# Nanobody design against ribosomal protein bS18-alanine N-acetyltransferase

The target is the ribosomal protein bS18-alanine N-acetyltransferase of Sinimarinibacterium sp. NLF-5-8.

Target sequence: MSEMQLEQVMAIESRASAFGWSIGNFQDCLRAQYGAWVVCAGARVVGYAVLRLAADEAELLNIGVDAAYRRRGIARLLMRHLLAIACAARTRQVLLEVRASNAPAQALYARFGFVQIGRRRDYYRAHDGREDALVLALTLKDH

Starting nanobody, numbered sequentially: EVQLVESGGGVVQPGGSLRLSCVASRILSDDDELAWYRQTPGNQRDWLATILSRGLTMYADSVKGRFTVSRDNAKNTVYLQMNSLRPEDTALYYCRDYDTGYWGQGTLVTVSS

Here is the predicted structure of the unmutated complex.
Amino acid sequence: MSEMQLEQVMAIESRASAFGWSIGNFQDCLRAQYGAWVVCAGARVVGYAVLRLAADEAELLNIGVDAAYRRRGIARLLMRHLLAIACAARTRQVLLEVRASNAPAQALYARFGFVQIGRRRDYYRAHDGREDALVLALTLKDH
Amino acid sequence: EVQLVESGGGVVQPGGSLRLSCVASRILSDDDELAWYRQTPGNQRDWLATILSRGLTMYADSVKGRFTVSRDNAKNTVYLQMNSLRPEDTALYYCRDYDTGYWGQGTLVTVSS
Repeated sequence: MSEMQLEQVMAIESRASAFGWSIGNFQDCLRAQYGAWVVCAGARVVGYAVLRLAADEAELLNIGVDAAYRRRGIARLLMRHLLAIACAARTRQVLLEVRASNAPAQALYARFGFVQIGRRRDYYRAHDGREDALVLALTLKDH
Repeated sequence: EVQLVESGGGVVQPGGSLRLSCVASRILSDDDELAWYRQTPGNQRDWLATILSRGLTMYADSVKGRFTVSRDNAKNTVYLQMNSLRPEDTALYYCRDYDTGYWGQGTLVTVSS
């Protein structure tokens, strides 16, 4: 992921959520040298992910797929890549937060073996107030 | 069982080009995920590029714009076209099949003046 691709990334992010990341959030991740990747169809960005590595933990900060390109394995590709990076860095677990209402994302994470380890009350903005975050973890075994 | 054979490595001058091939022993389909990695001595294997179905690709920032991954399913082959090669690209190059988890034996690329 590069600064020049952020316009395309933001087009996907803003369509997916009214309360999604700003361009500044992506820029901060690039400046911090977090793992950030895009999936492309030719020159077109159609998916992206951001991963933070810290000590023995990894955190999936964001993942998105263009609505027109869903069901083509892009989310699965990004997840397999992120987990491979986390394993290579010898982290013990991968963490993420997800909206309690986001059943599709929760189903994806469950297929990869993520389990709920916590809940953050009123963590996310929502149209009618605030929404809880589920805290999910995947333990990485066999280094 | 070994299912991948890389070839096309060699010695090339800076600014040169090489095309690597990875031949699979199984039938490839557009839904198969294959990737290229490289390894320098004393380091872990670094991911370079992944090819998914129908021209979907992902590249490491270090090679974007210089390297192109492609496939020919009729030949059960994935390619890595490497352009504008630099001395830092000197490494052992591997192909990986994400469905089986197997690695090839690698092909050596040396970029030196």

All structures and binding effects described here are predicted by computation, and none has been measured.

## Step 1: G55D + L56N

G55D + L56N makes the nanobody far less likely to bind, by the model. In the starting design, CDR2 residue G55 grazes target C40, A41 and G42, while L56 rests against target A41 and I74. The variant cannot be placed reliably. Polar groups probably suit this nonpolar patch poorly, though either substitution could be responsible.

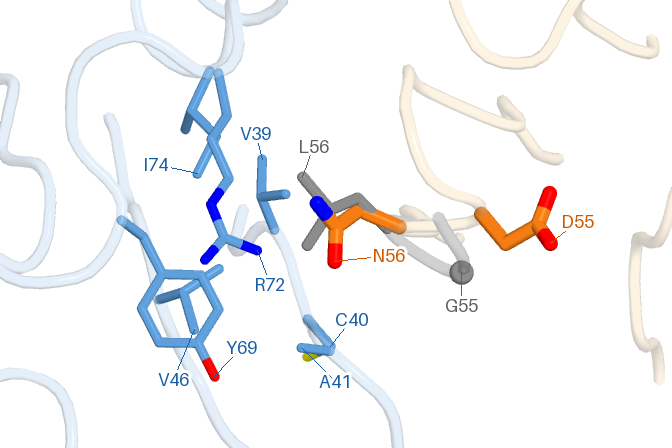
G55D + L56N overlaid on the parent's pose near target A41 and I74, with old side chains gray, new ones orange and target residues blue. Here and below, any dashes link polar atoms that lie close in one sampled model; the description keeps to bonds found in a majority of the models.

## Step 2: L56M + T57F

The model rates L56M + T57F less likely to bind. Binder M56 keeps target I74 but trades A41 for V39. Binder F57 retains the main-chain hydrogen bond to target C40 and adds contact with C40 and G42, while binder Y98 reaches target A84. These contacts do not explain the decline.

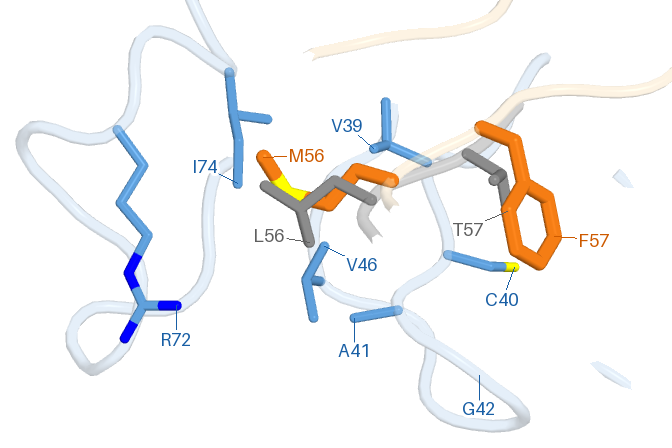
L56M + T57F beside target V39, C40, A41, G42 and I74.

## Step 3: S53T + L56D

With S53T + L56D, predicted binding becomes far less likely, and no dependable pose emerges. CDR2 residue S53 only brushes target R72 in the parent sequence. L56D is the stronger suspect, since it puts a charge where leucine meets target A41 and I74.

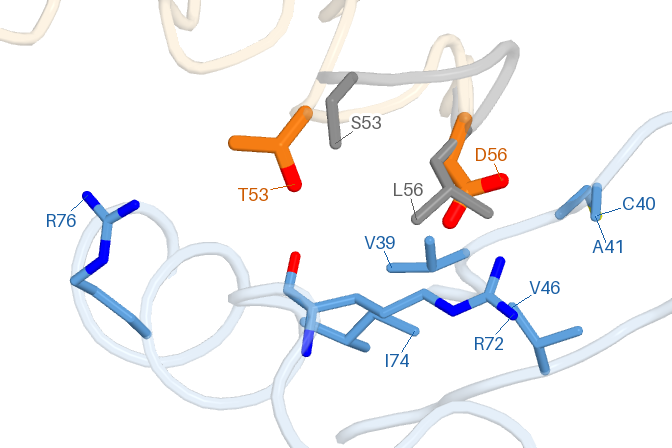
S53T + L56D overlaid on the parent's pose near target A41, R72 and I74.

## Step 4: D99W

D99W leaves the design less likely to bind in the model. The CDR3 aspartate forms a salt bridge with target R80, whereas tryptophan only skims R76 and R80. The lost charge pairing is the probable cost, and the large ring finds little to replace it.

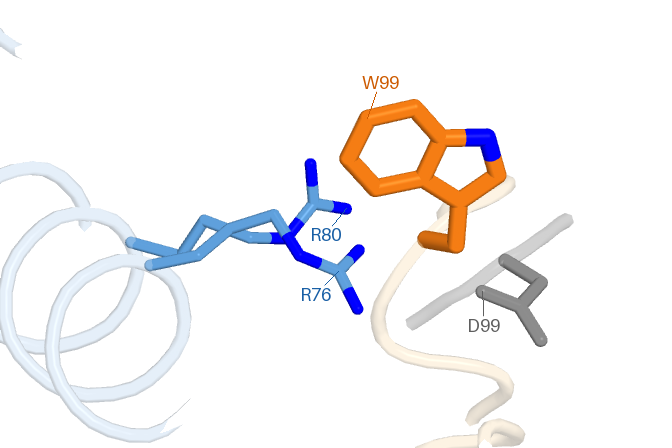
D99W with target R76 and R80.

## Step 5: T50V + M58I

T50V + M58I is far less likely to bind, according to the model, which finds no reliable pose. In the parent's CDR2, T50 touches target L77, and M58 lies between the target's strand (W37, V38, V39) and helix (L77, H81). A β-branched isoleucine may fit there less well than flexible methionine, but the loss of the T50 hydroxyl could also matter.

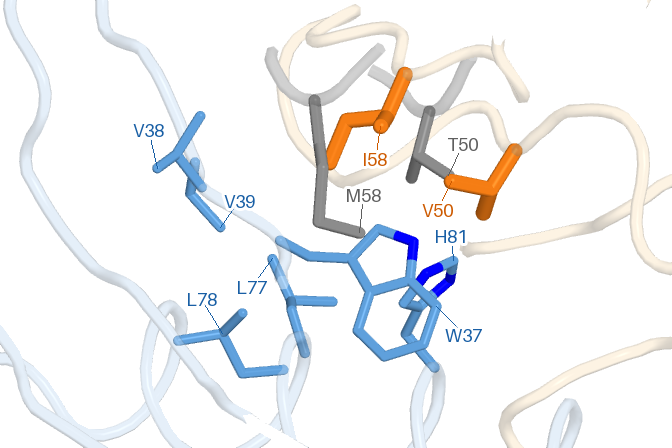
T50V + M58I with target W37, V38, V39, L77 and H81.

## Step 6: L52P + Y98F

For L52P + Y98F, the modelled likelihood of binding drops sharply, and the placement is uncertain. The parent's L52 leans on target L77, and its CDR3 residue Y98 has only marginal contact with target R80. Proline may distort CDR2, a more drastic change than removing the tyrosine hydroxyl.

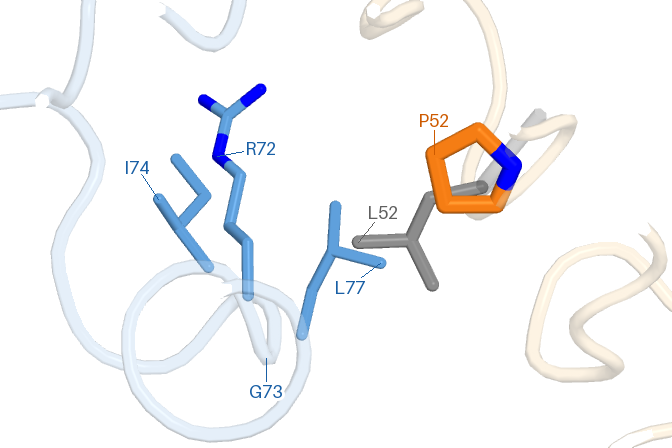
L52P overlaid on the parent's pose near target R72, G73, I74 and L77.

## Step 7: L56S + M58L

The model finds L56S + M58L far less likely to bind and settles on no clear pose. Both binder positions make hydrophobic contacts in the parent sequence. Leucine preserves that character at 58, but serine is probably too small and polar to cover target A41 and I74.

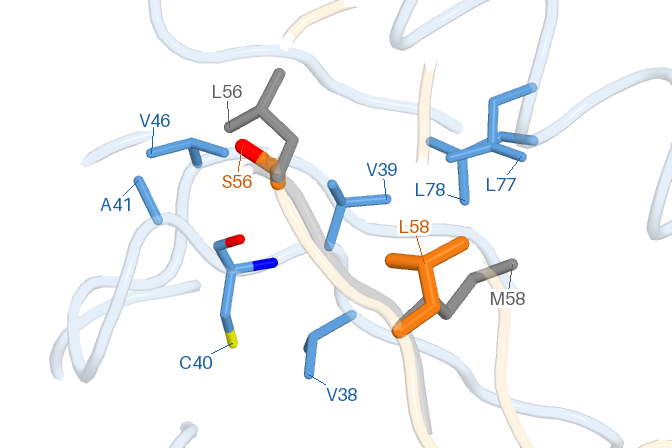
L56S + M58L overlaid on the parent's pose near target V39, A41 and L77.

## Step 8: T50A + T57E

Binding is predicted to be far less likely with T50A + T57E, which has no trustworthy pose. Alanine may shorten the reach of binder position 50 to target L77. Glutamate could in principle keep the main-chain bond from position 57 to target C40, but it brings a charge alongside. The two effects cannot be separated.

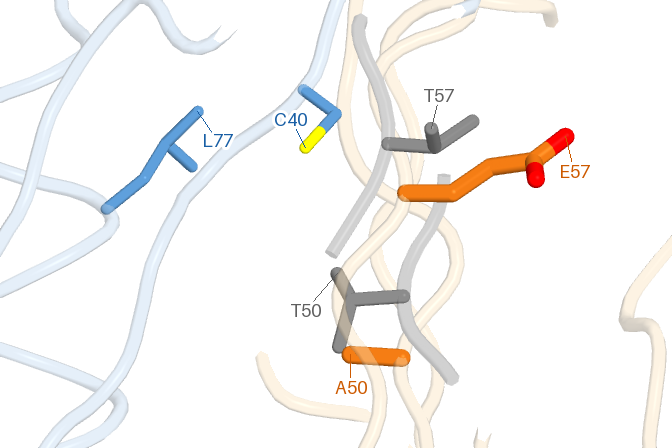
T50A + T57E with target C40 and L77.

## Step 9: D31N + R54A

D31N + R54A makes the design far more likely to bind, by the model, and becomes the parent sequence. In CDR1, D31 has only fleeting contact with target R76, whereas N31 hydrogen-bonds to it through the binder's main chain. CDR2 position 54 has no lasting target contact before or after. The new bond may help, as may removing a positive charge from a binder that faces several arginines, but neither substitution is tested alone.

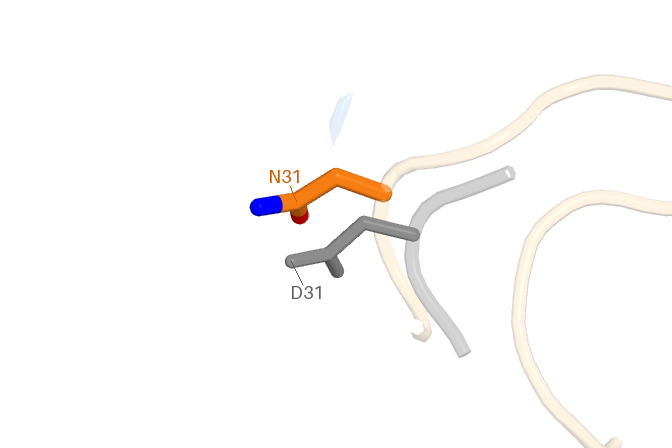
D31N, with no target residue near enough to be drawn.

## Step 10: E33D + T57F

Against the new parent sequence, E33D + T57F is predicted to be less likely to bind. CDR1 residue E33 touches target L77 and forms a salt bridge with R80. D33 keeps both and adds a bridge to target R76, and binder F57 preserves the main-chain bond to target C40. The contacts offer no explanation, although T57F also accompanies the decline in step 2.

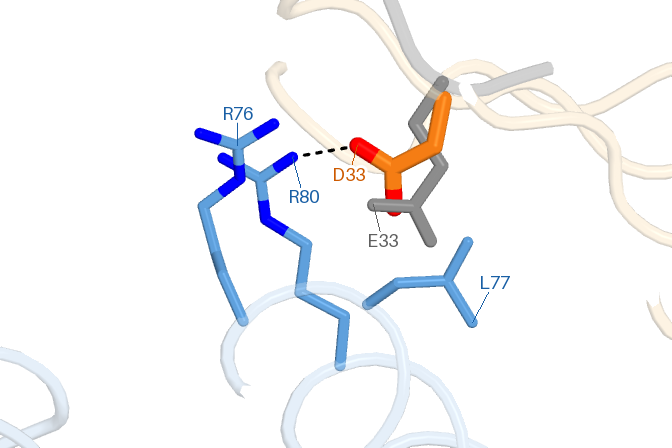
E33D with target R76, L77 and R80.

## Step 11: M58N + R96L

M58N + R96L comes out far less likely to bind in the model, with no well-defined pose. CDR3 residue R96 hardly reaches target A84 in the parent. The likelier cause is the short, polar asparagine replacing binder M58 among target W37, V39 and L77.

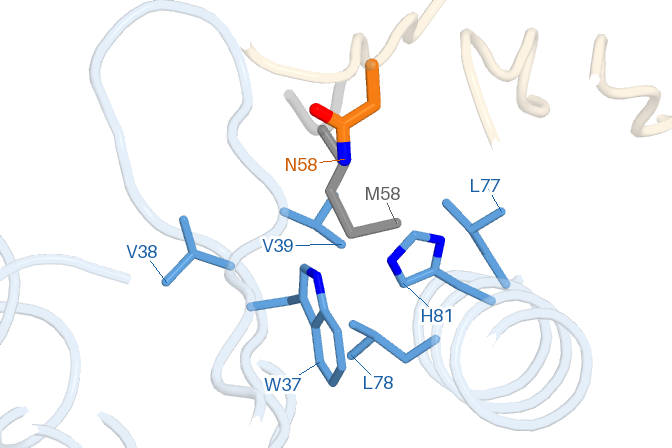
M58N with target W37, V38, V39, L77 and H81.

## Step 12: E33S + M58L

By the model, E33S + M58L is about as likely to bind as the parent sequence, which is retained. Binder S33 gives up the salt bridge to target R80 and only grazes L77. Binder L58 keeps target W37, V38, V39 and H81 but loses L77.

Nearby contacts shift. Binder T50 exchanges target L77 for a hydrogen bond to H81, binder L52 exchanges target G73 for V39, and framework W47 gains target I85. The bond from binder N31 to target R76 disappears. Leucine thus seems tolerable at 58, which points to L56S as the problem in step 7.

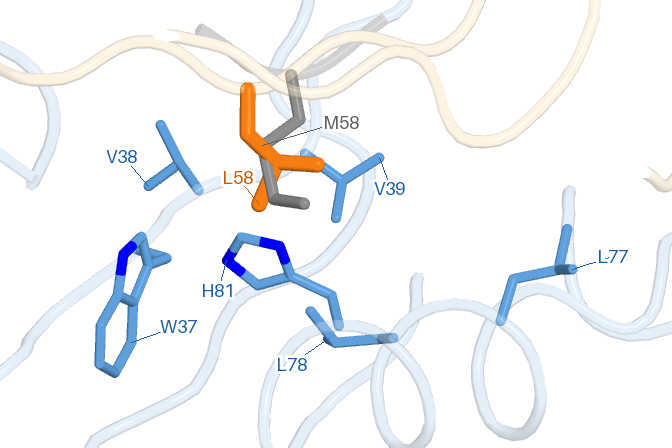
M58L with target W37, V38, V39, L77 and H81.

## Step 13: M58S

M58S alone renders the nanobody far less likely to bind, as modelled, and leaves its placement unresolved. Serine probably cannot fill the space that methionine occupies between the target's strand and helix. This single substitution is the clearest evidence that binder position 58 needs hydrophobic bulk.

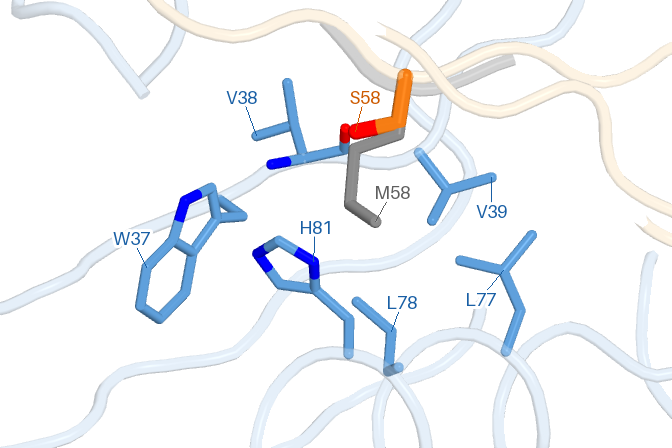
M58S overlaid on the parent's pose near target W37, V39, L77 and H81.

## Step 14: L52N

The model judges L52N more likely to bind, and it is carried forward. Binder L52 touches target G73 and L77. Asparagine keeps L77 and hydrogen-bonds to the backbone of target R72, in the loop before the helix. That bond, which a leucine side chain cannot make, plausibly explains the gain. Binder L56 also picks up target V39 and R72, while binder M58 trades target V38 for L78.

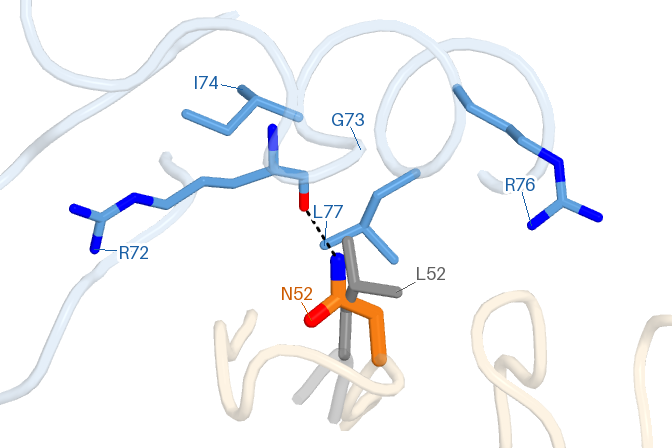
L52N with target R72, G73 and L77.

## Step 15: E33V + Y98L

With E33V + Y98L, the design is predicted to be more likely to bind, and both substitutions are kept. In the parent sequence, E33 touches target L77, bonds to its backbone and forms salt bridges with R76 and R80. V33 makes only nonpolar contact with L77 and R80. Binder L98 lies against target R80, as Y98 does, and framework K64 loses its hydrogen bond to target Q5.

Arginine has a hydrocarbon stem that valine and leucine can cover, while binder D99 still pairs with the charged tips of target R76 and R80. This may explain the gain, though neither substitution can be credited alone.

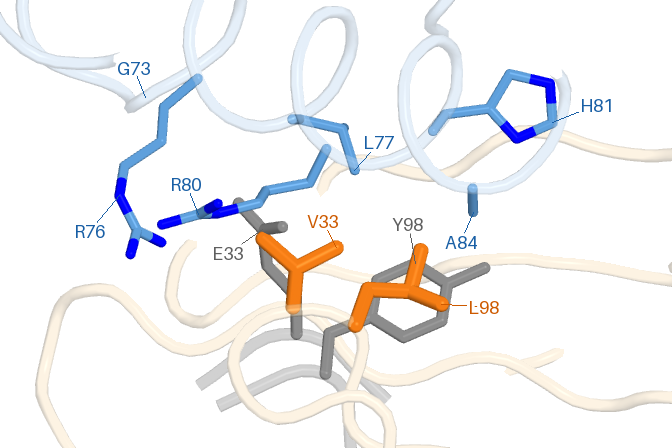
E33V + Y98L with target R76, L77 and R80.

## Final design

The best design carries D31N + E33V + L52N + R54A + Y98L. By the model, it is far more likely to bind than the starting nanobody, and its interface is predicted with confidence.

Final sequence: EVQLVESGGGVVQPGGSLRLSCVASRILSDNDVLAWYRQTPGNQRDWLATINSAGLTMYADSVKGRFTVSRDNAKNTVYLQMNSLRPEDTALYYCRDLDTGYWGQGTLVTVSS

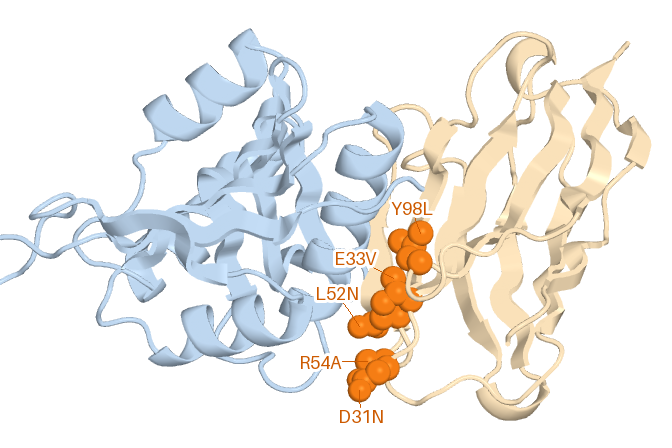
The whole final complex, with the target pale blue, the binder pale orange and side chains that differ from the start as orange spheres.

## What this target wants from a binder

The predictions favor hydrophobic cover for the target's W37–A41 strand and the adjacent helix. Binder L56 covers target V39, A41 and I74, and binder M58 covers target W37, V39, L77, L78 and H81, with leucine a tolerated alternative at 58. Binder W47 adds contact with target W37 and H81, and binder T50 with target L77.

Around this patch, the favored design has hydrogen bonds from binder N52 to the target R72 backbone, from the binder T57 main chain to target C40, and from the binder N31 main chain to target R76. Target R76 and R80 are well served by an acid at binder position 99. Position 33 need not be acidic, and the best design has aliphatic side chains at 33 and 98 against target R80.

The predictions argue against small or polar side chains at binder positions 56 and 58, and against tryptophan at 99. Proline at 52, isoleucine at 58 and replacements for T50 or T57 also appear unfavorable, though that evidence comes only from paired substitutions.